# Engineering a nanobody against a SiaC family protein

Target sequence: MKSLLIESTPYTPKVWLDTKTNIFEISGESYSDDTVAFFEPIMEWLQEFLTKNTQPIEFNFCMNYLNTGTSKRFVMIISILEDYYKSSKVWTEVNWFVHTDDADIMTIGEDFQEYFETIPINIKFIRE

Starting nanobody sequence: EVQLVESGGGLVQAGGSLRLSCVASGIDVELAILAWYRQPPGNERDWVATIVQEVTVYADSVKGRFTVSRDNAKNTLYLQMNSLEPEDTATYYCWDNFNKIWGQGTLVTVSS

Structure prediction before any mutation:
């Protein structure tokens, strides 16, 4: 299955789903009026990939900003990953990257950790 | 400079079919994130379908009836609409996610 690369724009994040390494990244900013048009193909791609995958997955979020619509999409993505982790027993982990002092991004990551009890969600700090 | 031009709208009977085109300039449709939206009379625009690379996705209301495709040689996006219902009556817009550009729209009217 081919890797998925979507370059960032001022309003949408970069998406790099690299099937050669199984290191997946969503990074940048999301101000999205267009969460459905942007995220539906990413979720469809991910669901198809997971039907074939047998290798560990590292899913990295490195956001400078995201709105409520985007955070709901991230819950859906992590739900897909958690269901896969539980059913396949293939190691699957989420890394939530936070710039030091970014209390809003930190709080979102902590909410994800509280909501998802099975999949590992690791909060990692970025130095500037 | 990016421009999107829709065509192919018109009046069609319920149960009928119609094919919309969106001719793009200033972008490469093969590399873009392109979507169809529709705006029913007096309502907000609703997402219909997206294509990026080889991935296509559809709103639940049109899944199984509508098909999005592209012709890279003509730099054109298509929406094939089958089994049309009066609720599909709307102005249909092509959308380029990367540049935040809408087309002018093409009106589809489905009569019962």
């Amino acid at each position: 299955m081919k890797s998925l690369l979507i370059e960032s724009t001022p309003y949408t994040p970069k998406v790099w789903l690299d099937t050669k390494t199984n290191i997946f990244e969503i990074s940048g900013e999301s101000y999205s009026d267009d969460t459905v048009a942007f995220f539906e193909p990413i979720m469809e791609w991910l669901q198809e990939f997971l039907t074939k995958n047998t290798q560990p997955i590292e899913f990295n979020f490195c956001m400078n900003y995201l709105n409520t619509g985007t955070s709901k999409r991230f819950v859906m993505i992590i739900s897909i990953l958690e269901d896969y982790y539980k059913s396949s027993k293939v190691w699957t982990e989420v890394n939530w990257f936070v710039h030091t002092d970014d209390a809003d991004i930190m709080t979102i990551g902590e909410d994800f950790q509280e909501y998802f009890e099975t999949i590992p969600i690791n909060i990692k700090f970025i130095r500037e | 400079e990016v421009q999107l031009v829709e065509s192919g709208g018109g009046l069609v009977q319920a149960g009928g079919s119609l094919r919309l085109s969106c001719v793009a300039s200033g972008i490469d449709v093969e590399l873009a994130i392109l979507a169809w939206y529709r705006q029913p009379p007096g309502n907000e625009r609703d997402w219909v379908a997206t294509i990026v690379q080889e991935v296509t996705v559809y709103a639940d209301s049109v899944k199984g009836r509508f098909t999005v495709s592209r012709d890279n040689a003509k730099n054109t996006l298509y929406l094939q609409m089958n089994s049309l219902e009066p609720e599909d009556t709307a102005t249909y817009y092509c959308w380029d996610n990367f540049n935040k550009i809408w087309g002018q729209g093409t009106l589809v009217t489905v009569s019962s």

The target was a SiaC family regulatory phosphoprotein domain-containing protein from Cytophagales. Its site comprised a helical face (V36, A37, F38, E40, P41, E44, W45), a strand (L4, L5, I6) and neighbouring loops (K2, S3, T9, Y11, T12, S32, D34). The starting binder met the helix mainly through CDR2 and framework residues Y37 and W47, while CDR3 reached toward target T9 and Y11. Numbering runs sequentially along each chain, without an antibody numbering scheme.

All structures were computed, and each effect came from comparing predicted interfaces rather than from measurement. Every step was made on the best design so far, called the baseline, and judged against it.

## Step 1: Positions 33, 50 and 56

The binder received I to V at position 33, T to N at position 50 and T to H at position 56. In CDR1, I33 had rested against target I6 and F38. In CDR2, T50 had touched target P41 and hydrogen-bonded to the A37 backbone, while T56 had grazed target E44.

In the prediction, this variant seemed to bind less strongly than the baseline. It could not be placed reliably, and no single substitution could be blamed.

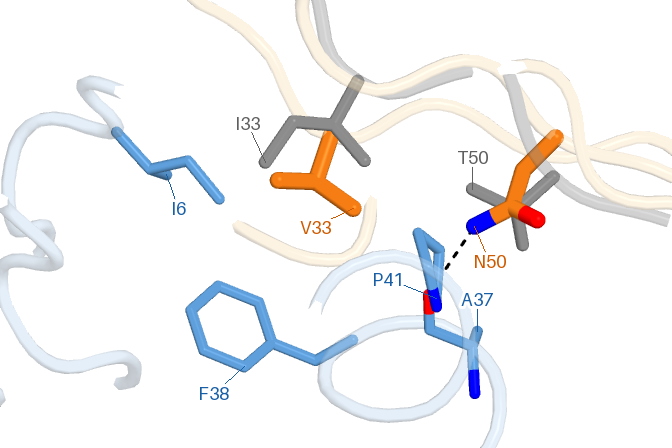
I to V at position 33 and T to N at position 50, with old side chains gray, new ones orange, and target I6, A37, F38 and P41 blue. In every panel, a dashed line is a polar contact in that particular model; a bond that most other predictions lack is treated as absent in the text.

## Step 2: Position 52

The substitution V to Y at position 52 enlarged a CDR2 residue that had leaned on target P41.

Predicted binding showed a loss relative to the baseline. The resulting complex was uncertain, but the aromatic ring may have been too bulky for the space.

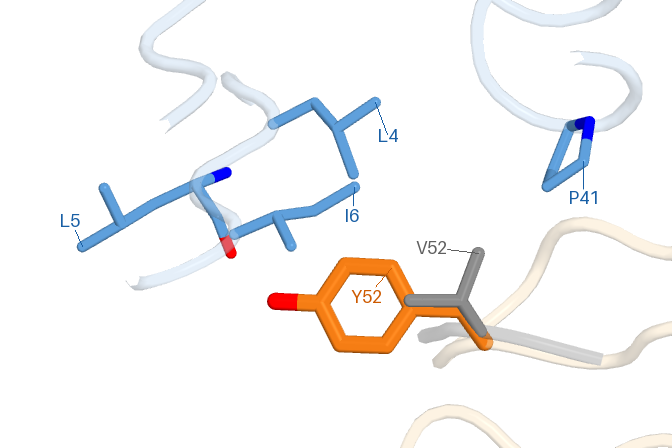
V to Y at position 52, overlaid on the earlier pose, with target L4, L5, I6 and P41.

## Step 3: Position 52

V to L at position 52 added one carbon to the same hydrophobic contact with target P41.

With leucine included, the binder was expected to underperform the baseline. No dependable arrangement emerged, suggesting that valine's compact shape mattered beyond its hydrophobicity.

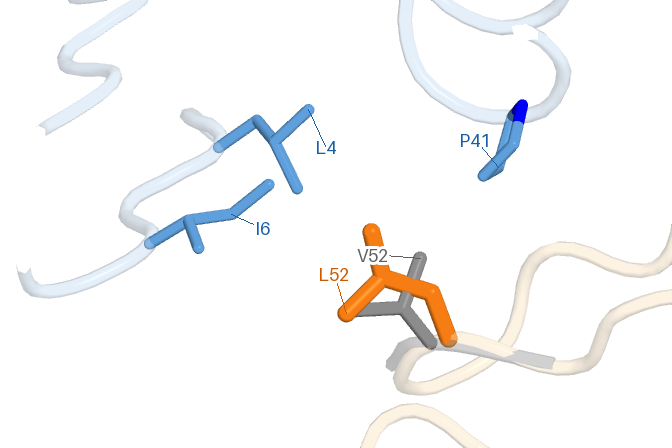
V to L at position 52, beside target L4, I6 and P41.

## Step 4: Position 56

T to V at position 56 exchanged a hydroxyl for a methyl group on a CDR2 residue that had only brushed target E44.

The modelled variant appeared to bind less strongly than the baseline. Its placement was unresolved, and so faint an original contact did not explain the loss.

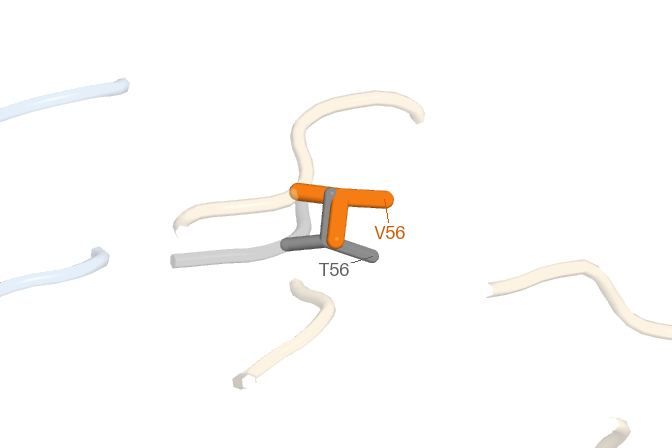
T to V at position 56, with no target residue near enough to draw.

## Step 5: Position 33

I to R at position 33 put a long, charged side chain where CDR1 had met target I6 and F38.

When binding was computed, the result was a loss against the baseline. The model offered no trustworthy contacts, although a charge would plausibly be unwelcome against these nonpolar residues.

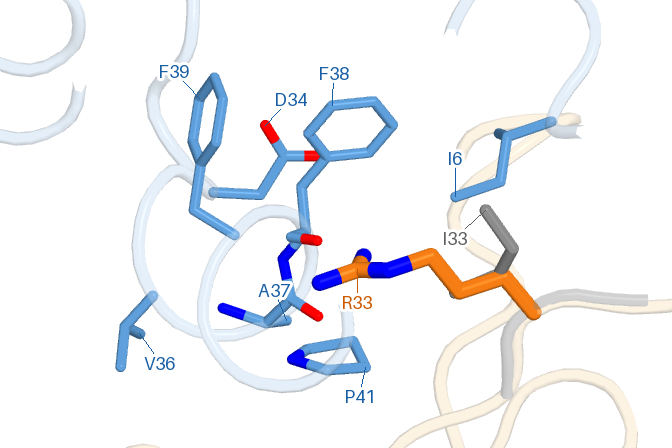
I to R at position 33, overlaid on the earlier pose, with target residues including I6, D34 and F38.

## Step 6: Position 55

V to L at position 55 lengthened a CDR2 side chain nestled against target P41, E44 and W45.

Once the binder took on leucine, its predicted engagement was impaired relative to the baseline. The geometry was uncertain, but valine may already have filled the room beside the helix.

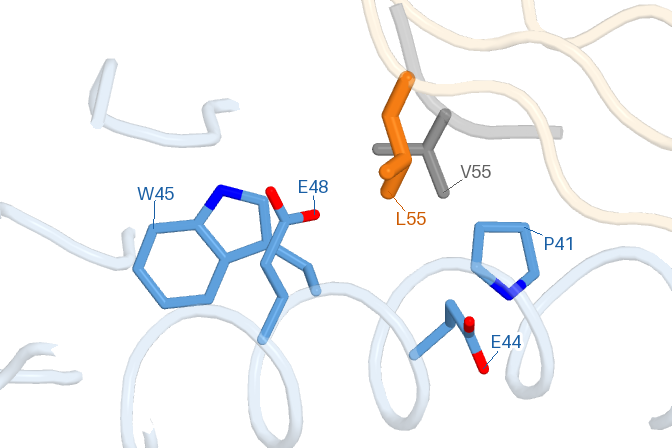
V to L at position 55, near target P41, E44, W45 and E48.

## Step 7: Position 52

V to P at position 52 introduced a ring into the CDR2 backbone where valine had touched target P41.

This variant seemed, by prediction, to bind less strongly than the baseline, and it had no well-defined position on the target. Proline removes a backbone hydrogen-bond donor and may have distorted CDR2. Together, the three replacements suggested a need for valine's particular shape.

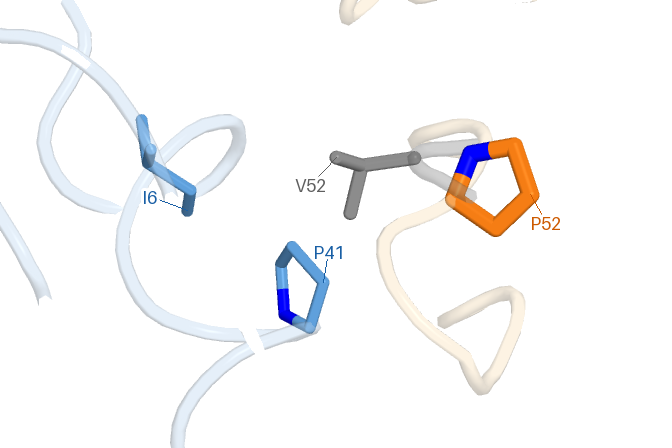
V to P at position 52, overlaid on the earlier pose, with target I6 and P41.

## Step 8: Position 53

Q to N at position 53 shortened the CDR2 amide side chain that had lain against target L4.

The computed result for binding was a loss relative to the baseline. New contacts could not be assigned, but asparagine may have lacked the reach to meet the target's strand.

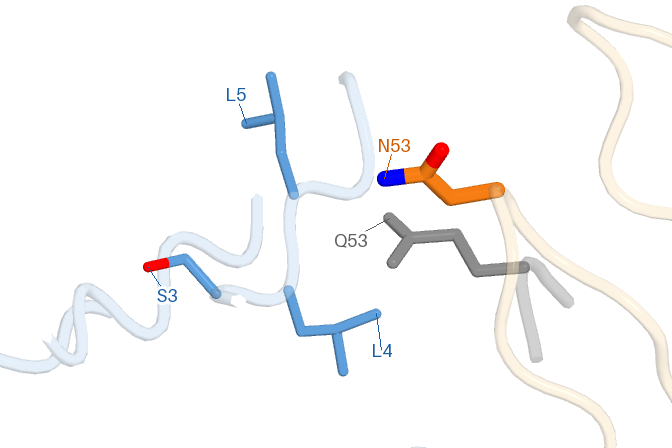
Q to N at position 53, beside target S3, L4 and L5.

## Step 9: Position 57

V to T at position 57 placed a hydroxyl on a CDR2 residue that had contacted target E40, P41 and E44.

As long as it carried threonine here, the binder was predicted to trail the baseline. The complex was poorly defined. Since the two side chains are similar in shape, added polarity against target P41 was a plausible cause.

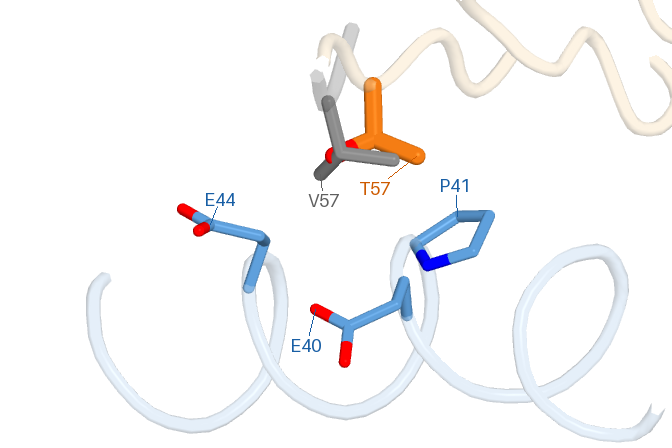
V to T at position 57, facing target E40, P41 and E44.

## Step 10: Positions 50, 98 and 100

This step combined T to Y at position 50, F to S at position 98 and K to R at position 100. Binder T50 had engaged the target's A37 backbone and P41, while F98 and K100 in CDR3 had touched target T9 and Y11, respectively.

The combination appeared to bind less strongly than the baseline in the model, with no reliable placement. As in step 1, losing threonine's hydrogen bond may have contributed, but that effect was not isolated.

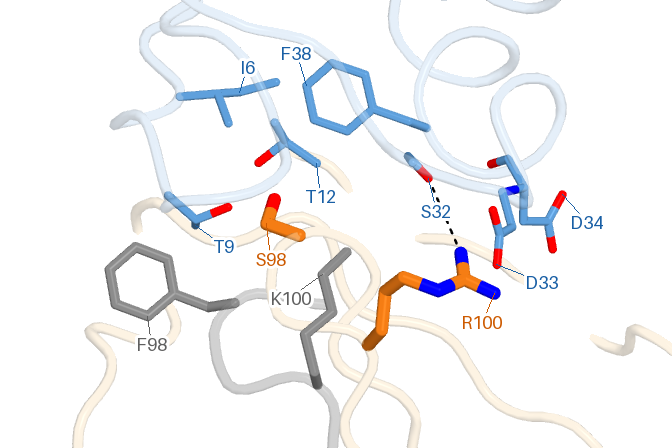
F to S at position 98 and K to R at position 100, with target residues including T9, T12, S32 and D34.

## Step 11: Position 98

F to A at position 98 removed the CDR3 aromatic ring that had rested on target T9.

Predicted binding showed a large gain, and this variant replaced the starting design as the baseline. Binder A98 only skimmed target T9 and Y11, so its own contacts did not explain the gain. Removing the ring may have let the surrounding interface settle.

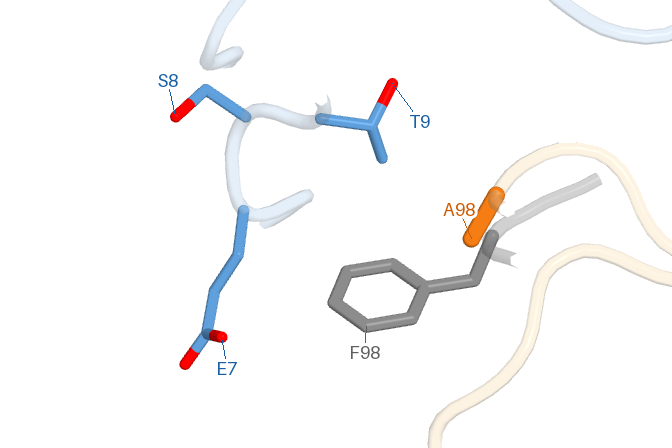
F to A at position 98, near target E7, S8 and T9.

## Step 12: Position 95

W to H at position 95 put a smaller, more polar ring where CDR3 had covered target A37.

With this substitution, the binder's modelled engagement was severely impaired, and the baseline stood. H95 found no lasting partner. Binder N97 now touched target A37, and binder A98 lay against target T9 and hydrogen-bonded to it through its own backbone. However, binder K100 lost the hydrogen bond it had made to target S32 in the baseline. The new contacts apparently could not make up for those lost.

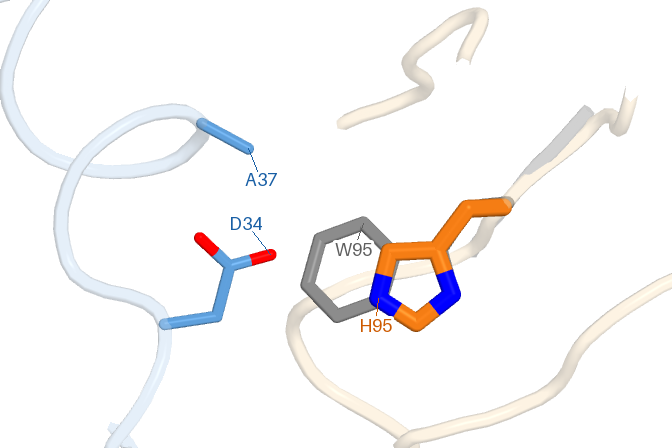
W to H at position 95, beside target D34 and A37.

## Step 13: Position 100

K to P at position 100 replaced the flexible CDR3 lysine that had touched target Y11 and hydrogen-bonded to S32.

The variant seemed to bind more strongly in the prediction and became the baseline, carrying both A98 and P100. Proline made no persistent target contact, so direct interactions did not account for the improvement. It may have restrained CDR3 in a useful conformation.

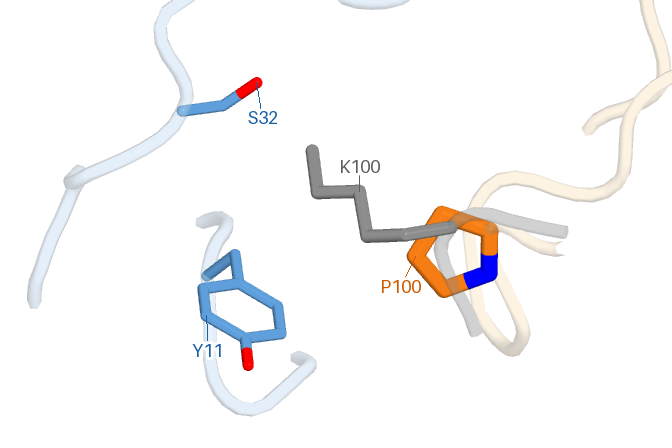
K to P at position 100, near target Y11 and S32.

## Step 14: Positions 53, 95 and 97

The substitutions were Q to Y at position 53, W to V at position 95 and N to T at position 97. In the baseline, binder Q53 had touched target L4 and hydrogen-bonded to the backbone of S3 and L5. In CDR3, W95 had covered target A37, and N97 had hydrogen-bonded to target T12.

Computed binding showed a large loss relative to the baseline, and no credible complex emerged. Tyrosine cannot reproduce glutamine's amide hydrogen bonds, but either CDR3 substitution could also have been responsible.

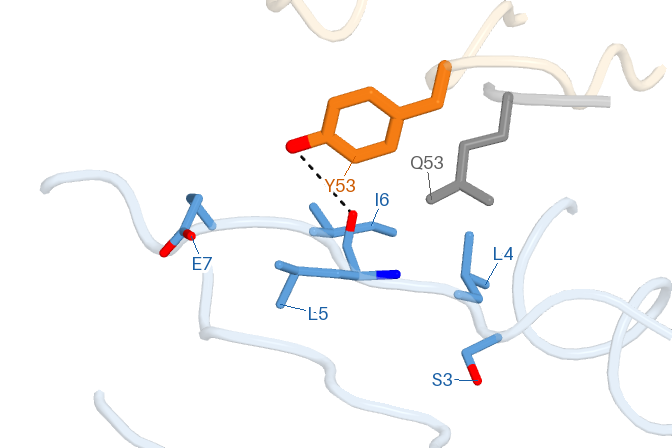
Q to Y at position 53, alongside target S3 through E7.

## Step 15: Position 95

W to H at position 95 was now made in the presence of binder P100, again replacing the ring over target A37.

With histidine included, the binder was expected to fall far short of the baseline. H95 held no stable contact. Binder N97 gained contact with target F38 but lost its bond to T12, and binder E54 parted from target K2. Proline at position 100 was apparently not enough to accommodate histidine.

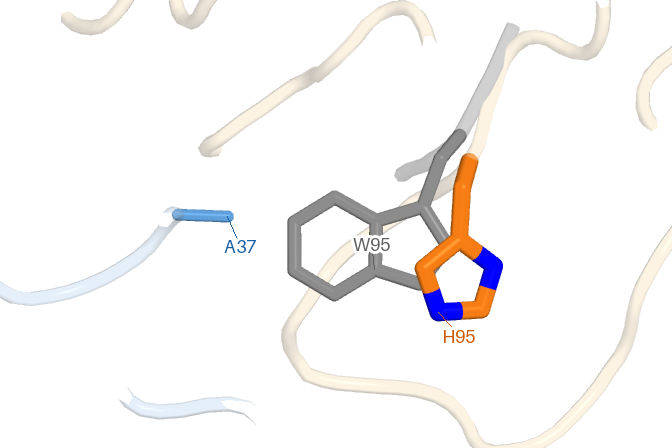
W to H at position 95, with target A37.

## Step 16: Position 57

V to G at position 57 removed the CDR2 side chain that lay against target E40 and P41 in this baseline.

The modelled variant appeared to bind far less strongly than the baseline. G57 merely grazed target P41 and E44. Although binder K63 gained a salt bridge with target E44, binder Y37 and W95 both left target A37, and binder Q53 lost its bond to the target's S3 backbone. With step 9, this suggested that nonpolar packing here steadied the wider interface.

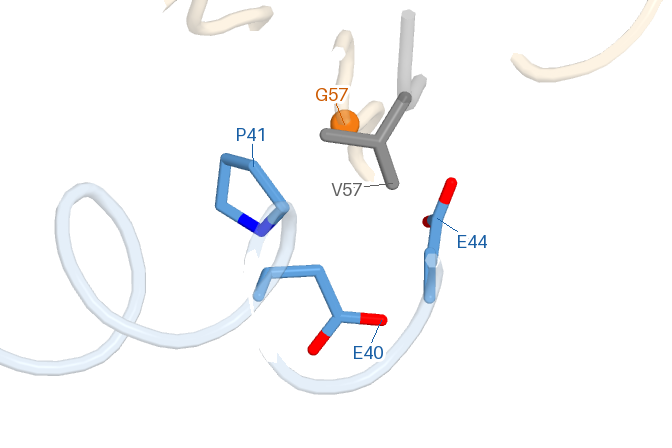
V to G at position 57, facing target E40, P41 and E44.

## Step 17: Position 95

W to R at position 95 exchanged the aromatic contact with target A37 for a flexible, positively charged side chain.

The predicted result was a large loss of binding against the baseline. R95 found no consistent partner, and binder Y37 lost contact with target A37, although binder P100 reached target Y11. As with histidine, leaving target A37 less covered was a likely cost.

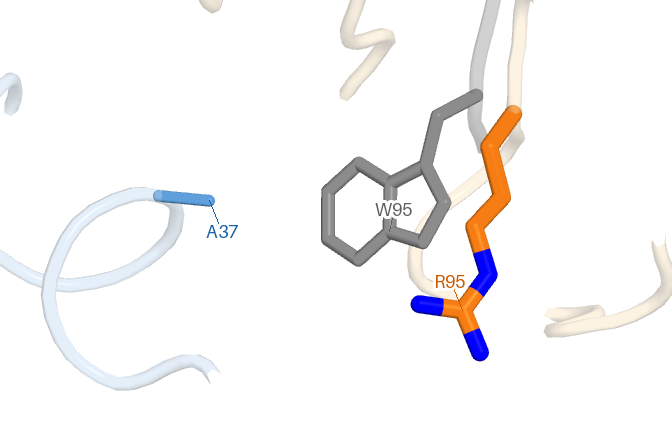
W to R at position 95, with target A37.

## Step 18: Positions 28, 95 and 97

This step joined D to T at position 28, W to H at position 95 and N to L at position 97. D28 in CDR1 had made no sustained target contact. Binder W95 had covered target A37, and binder N97 had hydrogen-bonded to target T12.

When the binder took on all three, its predicted engagement was enhanced, and the variant became the baseline. T28 stayed out of contact, but H95 now hydrogen-bonded to target D34, and L97 settled against target D34, A37 and F38. Binder P100 reached target Y11, while binder E54 lost its packing against target K2.

Leucine may have taken over tryptophan's nonpolar role, allowing histidine to serve as a polar partner. That would explain the contrast with steps 12 and 15, although no single substitution could be credited.

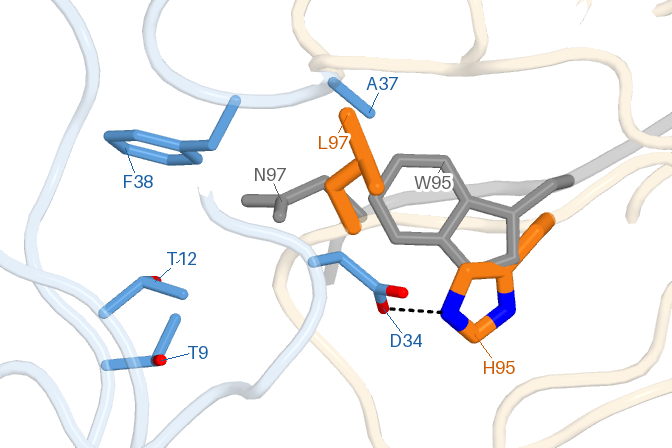
N to L at position 97 and W to H at position 95, with target T9, T12, D34, A37 and F38.

## The resulting design and the target's preferences

The best design came from step 18: EVQLVESGGGLVQAGGSLRLSCVASGITVELAILAWYRQPPGNERDWVATIVQEVTVYADSVKGRFTVSRDNAKNTLYLQMNSLEPEDTATYYCHDLANPIWGQGTLVTVSS

It carried T28, H95, L97, A98 and P100. Its interface was modelled with confidence, and it was predicted to bind far better than the starting nanobody.

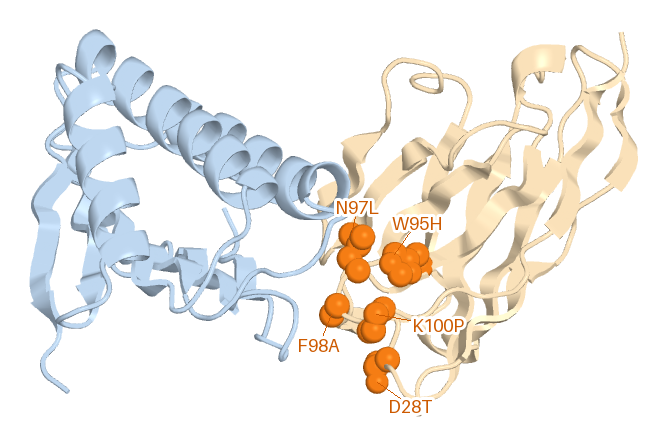
The whole final complex, with the target pale blue, the binder pale orange and side chains that differ from the start as orange spheres.

The predictions favored a closely fitted nonpolar surface over the target's helix and strand. Binder I33 covered target I6 and F38, binder W47 covered target V36, A37 and E40, and the binder's compact V52, V55 and V57 surrounded target P41. Polar groups completed the fit: binder T50 bonded to the target backbone at A37, binder Q53 did so at S3 and L5, and binder E54 formed a salt bridge with target K2.

In CDR3, the predictions favored a small alanine at position 98, proline at 100, and a hydrophobic side chain over target A37, supplied by either W95 or L97. In the best design, L97 accompanied hydrogen bonds from binder H95 and framework Y37 to target D34.

They argued against reshaping binder V52, lengthening V55, shortening Q53, putting valine at position 56 or arginine at 33, and making V57 polar or removing its side chain. They also disfavored giving up W95 without another hydrophobic residue to cover target A37.